Side-chain replacements in an antibody Fv directed at PhoB

The starting design was an antibody Fv with no well-defined modelled position on its target, a sequence from the phosphate regulon transcriptional regulator PhoB of Gammaproteobacteria.

Target: MILALHRVMTGDNPLDMGPTEFKLLHFFMTHPERVYSREQLLNHVWGTNVYVEDRTVDVHIRRLRKALEHSGHDRMVQTVRGTGYRFSTRF

Starting design: VH: QVQLVQSGAEVKKPGSSVKVSCKASGGRFSISFFSWVRQAPGQGLEWMGRIFPVFGDTNYAQKFQGRVTITADKSTSTAYMELSSLRSEDTAVYYCARGPDFGLSFFLVNTMDVWGQGTAVTVSS VL: DIQMTQSPSSLSASVGDRVTITCRASQSISRYLSWYQQKPGKAPKLLIYAASTLQSGVPSRFSGSGSGTDFTLTITSLQPEDFATYYCQQALETPITFGQGTKVEIK

The two are predicted to dock like this:
């Protein structure tokens, strides 16, 4: 997966984002309107065999939001305080 | 403009397999979802499954799990659907359909904005 | 799986009429609903996504409304070219599911 996504942005990634941010966005867009904890996001996006800290998720969420800012879509990546993150098309 | 062109009509015997191709032009093949939807004569639309080519991941409707295989060849921008163990009930028009390029519209992930012309598959003894 | 039920199965109307087609989901799908038009012998064509957003190139006489479980497609001044079958489709999750279709016949 990462190999297929690496530098996809030169041909296939119109948002010019890193492979982890692209994978995170893909997960969110295919699972909208549901809240995911940091642990759940680690498991789904990084996999169950990778030992990274929960705060790593926060770093990549911030990078994802940054990549989406120019189109205004960063607002769809929502923090649910005390719980995790959600992708939502509601205002 | 994005276009999807499918392979031609097929007549098959029960128990055999069919593989339908869907050549995409325009858009970015690797980052669009490609779905296969069939329609039996006089019936509604039935989603079979889809692929996201850059990841190669697939999702199939349970009814077709074990009989359908959806693949993509990024070098030729072509999606494929193979249905095995064909029965007369599989007689239908098979459509490929895509969602837009992943980065262009976040709201259309599970919506199909471009459709192929359809491929008629007839299963008869 | 999310079941989609359309009503009516068919209808007849005159050019210029207001036509309303309804679609009900078996569970809430928020605004993740699309409408398609299909003419005989042709592939479906996307009309509306996100319950109420018109696809580019679709005439403004088509409109969509609803959220949750109940959705409506409206044609405010039926034209001869609107003779077709219409399908709703939930766009929340896989497996993707469609309503059974509504055939609109022009008198």
């Amino acid at each position: 997966m990462i190999l297929a996504l690496h530098r996809v942005m030169t041909g296939d990634n119109p948002l010019d984002m890193g492979p982890t941010e692209f994978k995170l966005l893909h997960f969110f867009m295919t699972h909208p309107e549901r809240v995911y904890s940091r642990e759940q996001l680690l498991n789904h996006v990084w996999g169950t065999n990778v030992y990274v800290e929960d705060r790593t998720v926060d770093v990549h969420i911030r990078r994802l939001r940054k990549a989406l800012e120019h189109s205004g879509h960063d607002r769809m990546v929502q923090t649910v305080r005390g719980t995790g993150y959600r992708f939502s098309t509601r205002f | 403009q994005v276009q999807l062109v499918q392979s031609g009509a097929e007549v098959k015997k029960p128990g055999s397999s069919v593989k339908v191709s869907c050549k995409a032009s325009g858009g970015r093949f690797s980052i669009s979802f490609f779905s296969w939807v069939r329609q039996a004569p006089g019936q509604g639309l039935e989603w079979m499954g889809r692929i996201f080519p850059v990841f190669g991941d697939t999702n199939y409707a349970q009814k077709f799990q074990g009989r359908v295989t959806i693949t993509a060849d990024k070098s030729t921008s072509t999606a494929y659907m193979e249905l095995s163990s064909l029965r007369s009930e599989d007689t239908a028009v098979y459509y490929c359909a895509r969602g837009p390029d992943f980065g262009l519209s976040f709201f259309l992930v599970n919506t199909m904005d471009v459709w192929g012309q359809g491929t008629a598959v007839t299963v008869s003894s | 799986d999310i079941q989609m039920t359309q009503s009516p199965s068919s209808l007849s109307a005159s050019v210029g009429d207001r036509v309303t087609i309804t679609c009900r989901a078996s569970q809430s799908i928020s605004r993740y609903l699309s409408w398609y038009q299909q003419k005989p012998g042709k592939a479906p064509k996307l009309l509306i996504y996100a319950a109420s957003t018109l696809q580019s190139g679709v005439p403004s006489r088509f409109s969509g409304s609803g959220s949750g479980t109940d959705f409506t497609l409206t044609i405010t001044s039926l034209q001869p070219e609107d003779f077709a079958t219409y399908y709703c489709q939930q766009a929340l999750e896989t497996p993707i599911t469609f309503g059974q279709g509504t055939k609109v016949e022009i008198k």

All structures and binding effects described here were computed, and however reasonable they seem, none was measured. HC and LC mark the antibody's heavy- and light-chain residues, numbered sequentially along each chain; unmarked residues belong to PhoB. Each trial was made on, and compared with, the best design so far, called the template.

Trial 1. Tyrosine was put in place of HC Phe107 and alanine in place of LC Ser30, neither of which had assignable contacts. The predicted effect was neutral. The Fv still lacked a reliable pose, and the starting design remained the template.

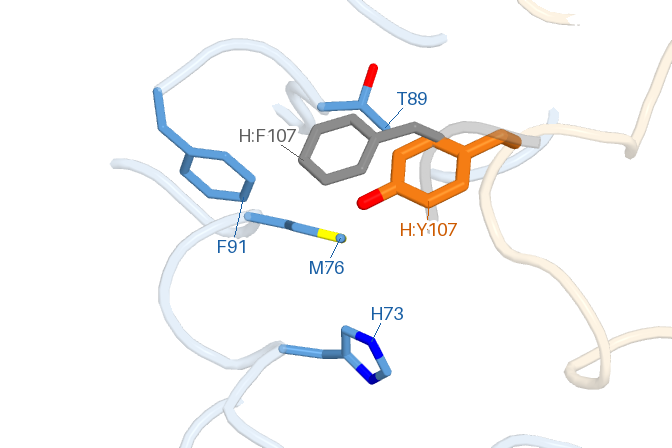
Tyrosine in place of HC Phe107 near His73, Met76, Thr89 and Phe91, with the old side chain gray, the new one orange and the target blue. Here and below, any dashes link polar atoms that lie close in one sampled model; a bond that most other predictions lack is treated as absent in the text.

Trial 2. Phenylalanine took the place of HC Val54, in CDR-H2 of the still unplaced Fv. The modelled interface improved, and this variant became the template. The new ring lay against Pro14 and Phe22, suggesting that it reached a nonpolar patch for which valine was too short.

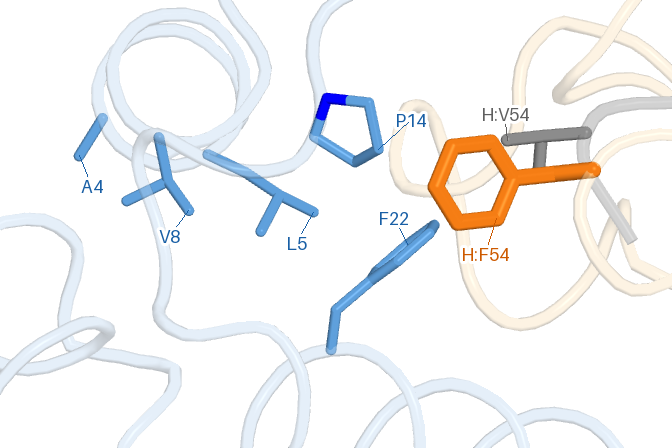
Phenylalanine in place of HC Val54, with Leu5, Pro14 and Phe22.

Trial 3. Valine went in place of HC Ile31, which grazed Met9 and Phe22, and leucine in place of HC Val109, which rested on Met29 and Thr30. The result was a predicted loss, and the pose became uncertain. Both replacements kept the nonpolar chemistry, so shape probably mattered, at either site or both.

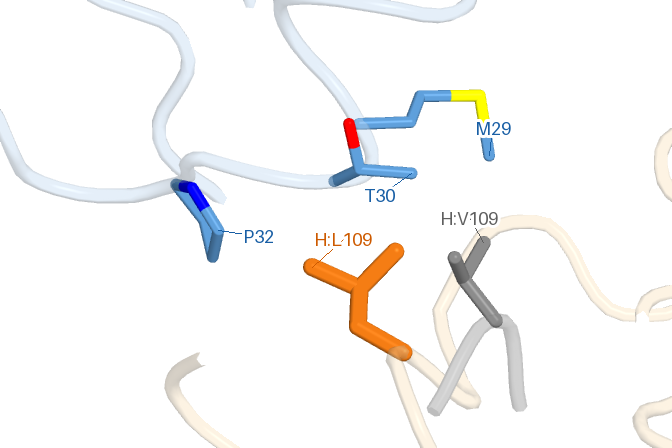
Leucine in place of HC Val109, with Met29, Thr30 and Pro32.

Trial 4. Glycine was put in place of HC Arg28, a CDR-H1 residue hydrogen-bonded to the backbone of Met9. The variant scored level with the template and was not kept. Glycine made no lasting contact, the pose shifted, and HC Phe102 left Met9. These contacts apparently contributed little.

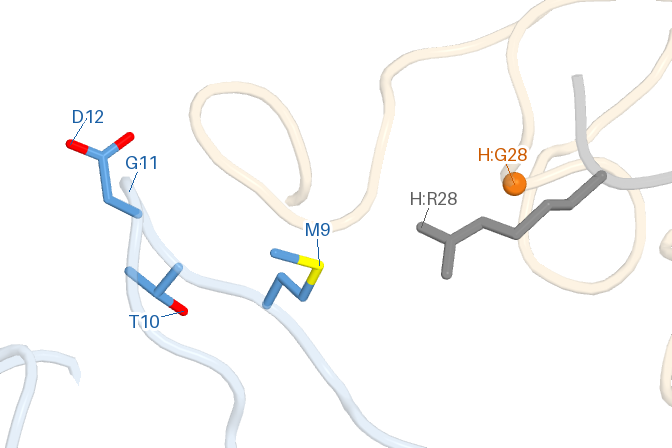
Glycine in place of HC Arg28, with Met9 to Asp12.

Trial 5. Valine was tried in place of the same HC Arg28, the partner of the Met9 backbone. Predicted binding was essentially unchanged, and the template stood. Valine found no steady partner, while HC Phe106 picked up Leu5. Again the hydrogen bond seemed dispensable.

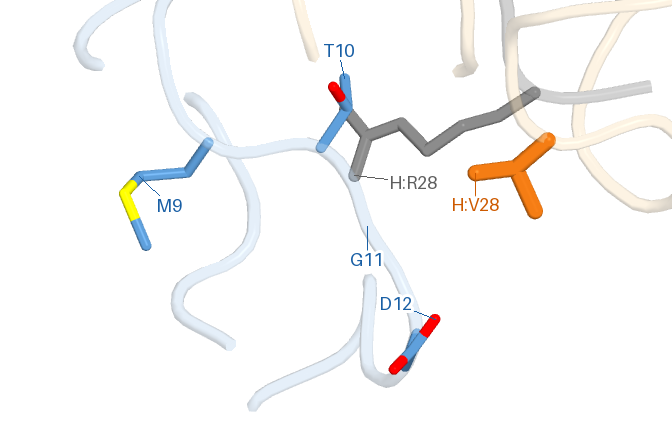
Valine in place of HC Arg28, with Met9 to Asp12.

Trial 6. Aspartate went in place of HC Phe102, which lay against Met9, Phe22, Leu25, His26 and Met29, and serine in place of LC Glu93, which formed a salt bridge with Arg34. The variant scored far below the template. No reliable pose remained. Losing the nonpolar packing, the charge pair or both could have been responsible.

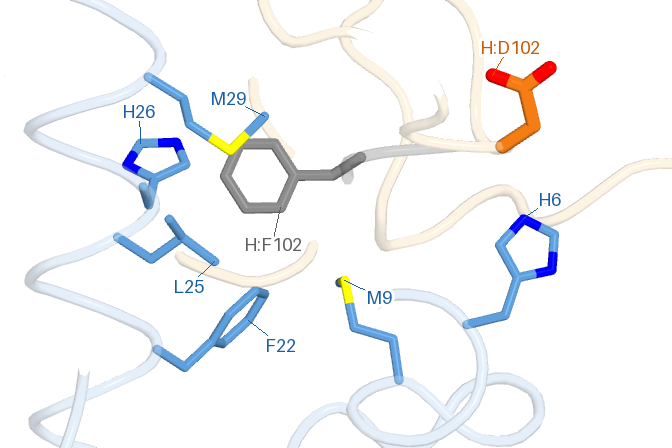
Aspartate in place of HC Phe102, with the designs superposed beside Phe22, His26 and Met29.

Trial 7. Threonine was put in place of HC Arg28, bonded to Met9, and isoleucine in place of HC Phe102, the CDR-H3 ring on the patch around Phe22. There was no appreciable predicted change, and neither was kept. Threonine made no steady contact. Isoleucine held Phe22, His26 and Met29 but not Met9 or Leu25, and HC Ile31 settled onto Phe22. An aromatic ring thus appeared unnecessary at HC 102.

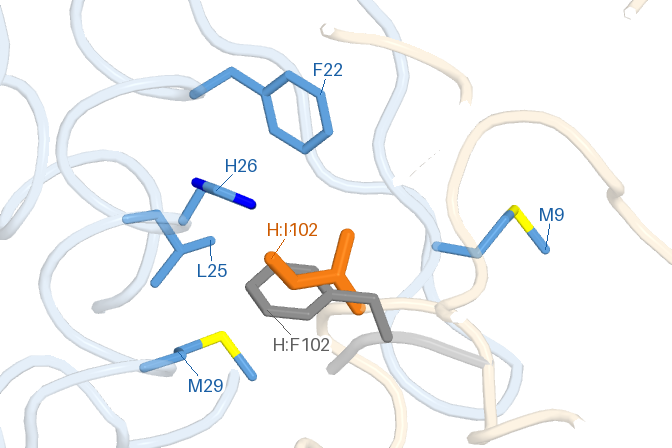
Isoleucine in place of HC Phe102, with Phe22, His26 and Met29.

Trial 8. Asparagine took the place of HC Phe29, which had no steady target contact, and glutamate that of HC Asp57, which brushed His26. The predicted effect was strongly negative, and the pose was no longer clear. The contacts did not explain this, although a phenylalanine at this position commonly supports CDR-H1 from within.

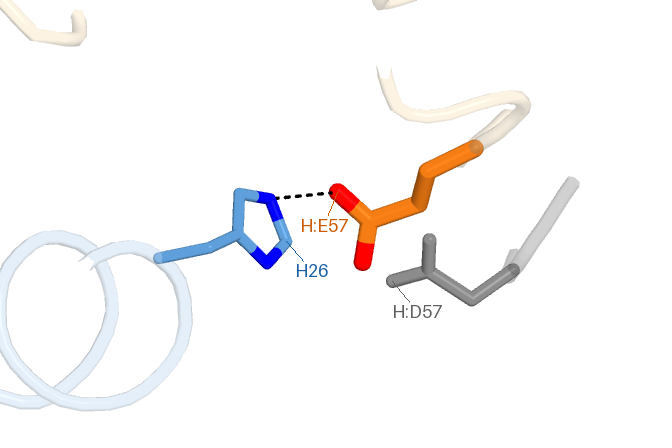
Glutamate in place of HC Asp57, with His26.

Trial 9. Proline went in place of HC Asp101, which had no steady partner, and aspartate in place of HC Phe102, which covered Met9, Phe22, Leu25, His26 and Met29. A large predicted gain followed, and both replacements entered the template. Neither new residue held a target contact. Instead the pose shifted: HC Leu104 packed against His73 and made a backbone hydrogen bond to it, HC Phe107 gained Met29, and HC Phe106 left Met76. Proline restricts the backbone, so the pair may have reshaped CDR-H3, but their contributions could not be separated. HC Asp102 had also appeared in trial 6, so its effect, or that trial's loss, evidently depended on the accompanying replacement.

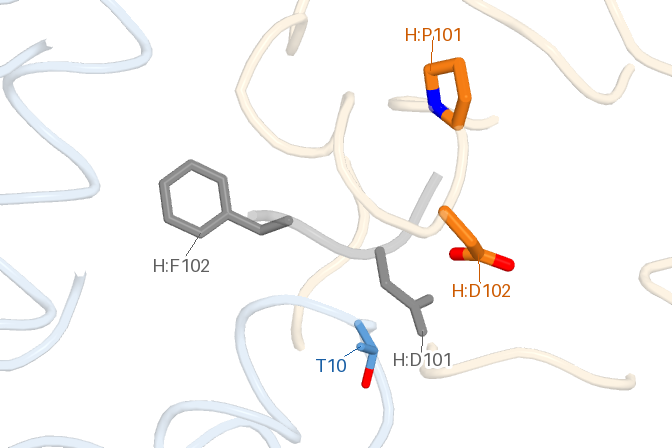
Proline and aspartate in place of HC Asp101 and HC Phe102, with the designs superposed near Thr10.

Trial 10. Valine was put back in place of HC Phe54, which lay on Phe22. By the model, the variant was far less likely to bind. It had no dependable pose, implying that the ring was still needed alongside the new CDR-H3.

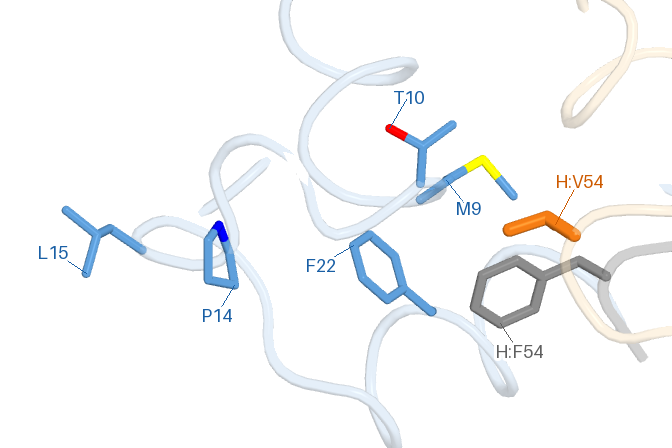
Valine in place of HC Phe54, with Pro14, Leu15 and Phe22.

Trial 11. Serine went in place of HC Arg28, which now had no steady target contact. The modelled interface deteriorated sharply. Serine hydrogen-bonded to the backbone of Gly11, but the pose shifted, HC Leu104 lost its bond to His73, and HC Phe107 left Met29 and His73. A position that had been tolerant in the earlier template apparently could disturb this arrangement from a distance.

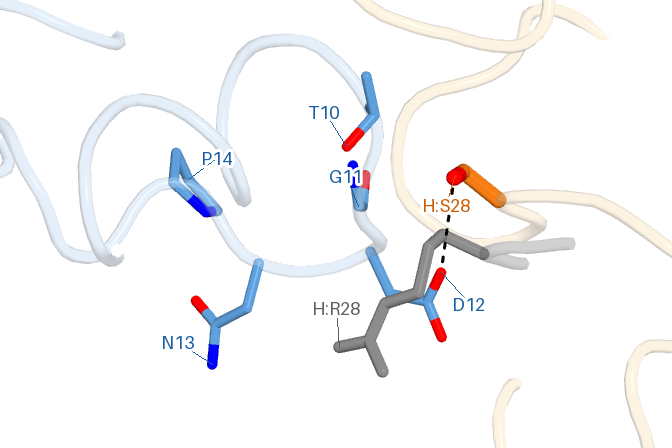
Serine in place of HC Arg28, with Thr10 to Pro14.

Trial 12. Asparagine was put in place of HC Phe55, which lay across Phe22, Lys23 and His26, and leucine in place of HC Val109, on Met29 and Thr30. The predicted loss was large, and the Fv could not be placed reliably. A small polar amide would cover that helix poorly, though the leucine, also present in trial 3, may have shared the blame.

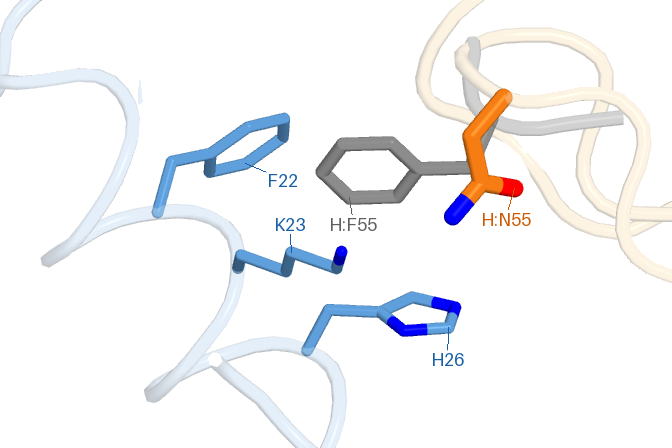
Asparagine in place of HC Phe55, with the designs superposed beside Phe22, Lys23 and His26.

Trial 13. Methionine took the place of HC Ile31, which only skimmed Phe22. This design scored well below the template. Methionine packed on Met9 and Phe22, but the pose moved: HC Phe107 lost Met29, His73 and Met76, while HC Phe106 took up Met76 and Phe87. The longer side chain seemed to gain local contact at the expense of the CDR-H3 fit.

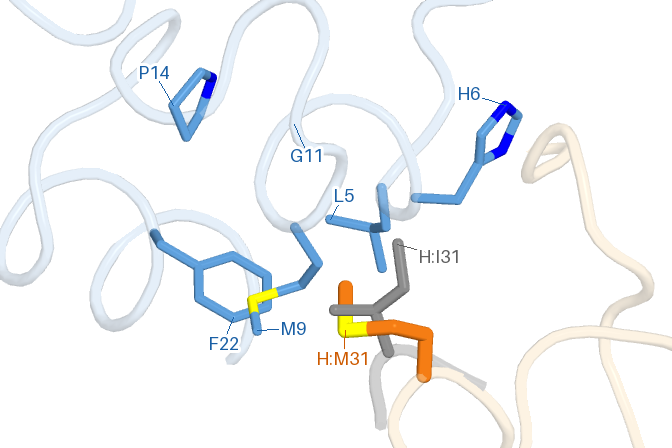
Methionine in place of HC Ile31, with Met9, Pro14 and Phe22.

Trial 14. Leucine went in place of both HC Ser30 and HC Gly103, neither of which steadily touched the target. The predicted effect was heavily negative. HC Leu30 met Asp12, and HC Leu103 met Phe22 and Met29. In the shifted pose, HC Phe106 gained Met76, but HC Phe107 lost Met29, His73 and Phe87. Added bulk at either site may have displaced that ring.

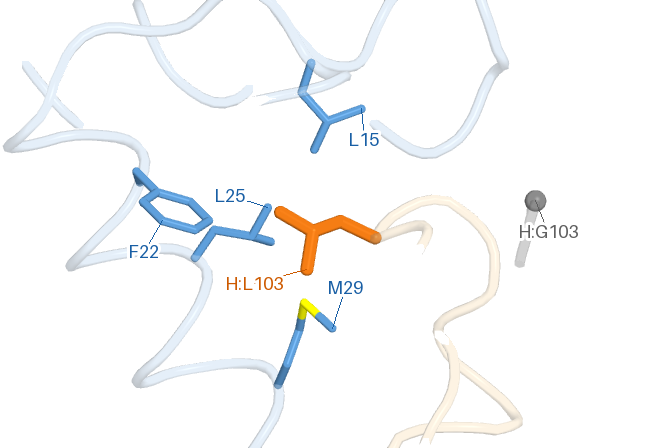
Leucine in place of HC Gly103, with the designs superposed beside Phe22, Leu25 and Met29.

Trial 15. Tyrosine was put in place of HC Phe52, which sat against Phe22 and His26. The model made binding much less likely and gave no clear pose. Only a hydroxyl had been added, so the site probably lacked room or a polar partner for it.

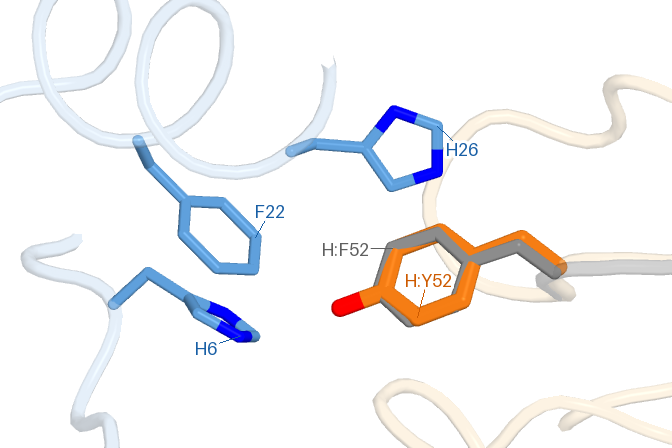
Tyrosine in place of HC Phe52, with His6, Phe22 and His26.

Trial 16. Tyrosine went in place of HC Phe54, on Phe22, and serine in place of LC Tyr32, which packed against Pro32, Glu33, Thr89 and Phe91 and hydrogen-bonded to Glu33 and Thr89. The outcome was a large predicted loss. HC Tyr54 kept Phe22 and added Asp12 and Pro14, whereas LC Ser32 held nothing. As the pose shifted, HC Arg28 met Thr10, HC Leu104 left His73 and HC Phe107 left Met29. Removing the LC ring was the likelier cause, though it was not tested alone.

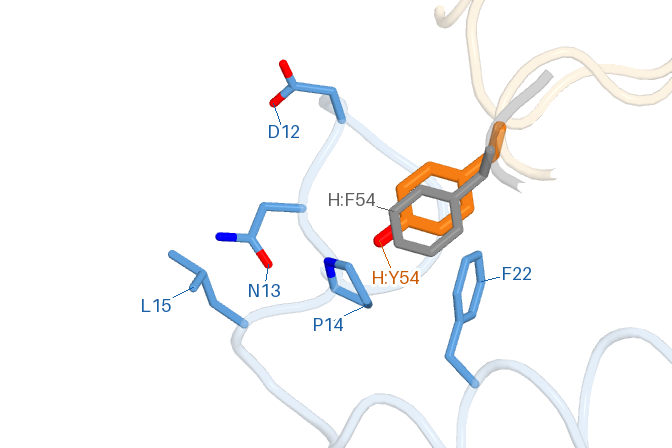
Tyrosine in place of HC Phe54, with Asp12, Pro14 and Phe22.

Trial 17. Methionine took the place of HC Phe55, the ring over Phe22, Lys23 and His26. The modelled interface deteriorated greatly. Methionine kept Phe22 and His26 but missed Lys23, and HC Leu104 lost its hold on His73. The position seemed to need a broad, rigid ring as well as hydrophobicity.

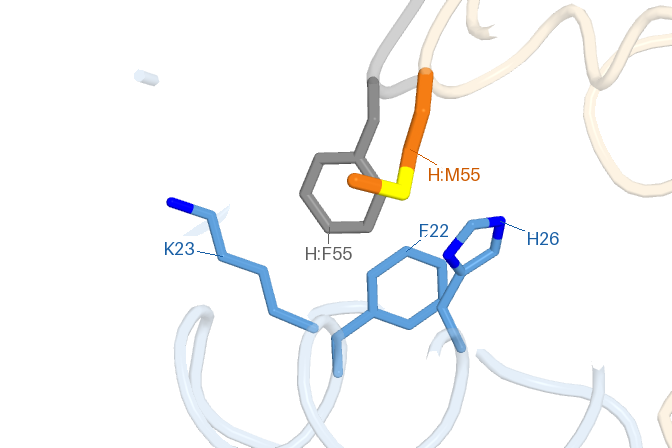
Methionine in place of HC Phe55, with Phe22, Lys23 and His26.

Trial 18. Lysine was put in place of LC Leu92, which packed against Glu33 from CDR-L3. The variant scored far below the template and had no reliable pose. Despite the nearby acid, a positive charge apparently could not substitute for leucine's packing, and Arg34 may have repelled it.

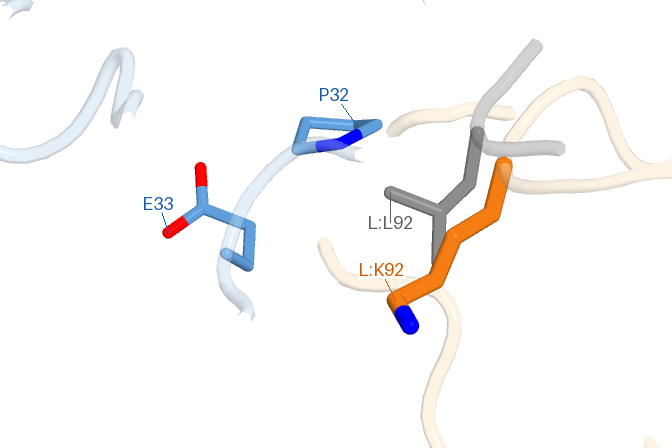
Lysine in place of LC Leu92, with Pro32 and Glu33.

The best design was that of trial 9, carrying HC Phe54, HC Pro101 and HC Asp102. It scored far above the start and had a confidently modelled interface.

Final design: VH: QVQLVQSGAEVKKPGSSVKVSCKASGGRFSISFFSWVRQAPGQGLEWMGRIFPFFGDTNYAQKFQGRVTITADKSTSTAYMELSSLRSEDTAVYYCARGPPDGLSFFLVNTMDVWGQGTAVTVSS VL: DIQMTQSPSSLSASVGDRVTITCRASQSISRYLSWYQQKPGKAPKLLIYAASTLQSGVPSRFSGSGSGTDFTLTITSLQPEDFATYYCQQALETPITFGQGTKVEIK

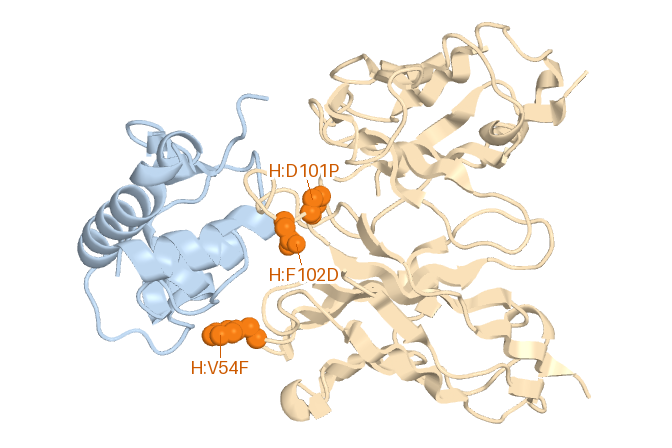
The final complex, with PhoB pale blue, the Fv pale orange and the side chains that differ from the start as orange spheres.

The predictions favored nonpolar, largely aromatic cover for the helix from Phe22 to Thr30, supplied by phenylalanines at HC 33, 52, 54 and 55 and by HC Val109. In CDR-H3, they favored HC Pro101 and HC Asp102 together, with HC Leu104 bonded to His73, HC Phe106 on Met29 and His73, and HC Phe107 spanning Met29, His73, Met76, Phe87 and Thr89. HC Leu108, LC Arg31 and LC Ala50 bordered Phe91. The loop from Pro32 to Arg34 was met by a hydrogen-bonding ring at LC Tyr32, a nonpolar side chain at LC Leu92 and an acid at LC Glu93. Several of these roles rested on modelled contacts rather than isolated replacements.

The predictions disfavored valine at HC 54, methionine at HC 55, a hydroxyl on the HC 52 ring and lysine at LC 92. They also argued against new CDR-H1 contacts around Met9 to Asp12 when these came with HC Phe107 moving off Met29 and His73.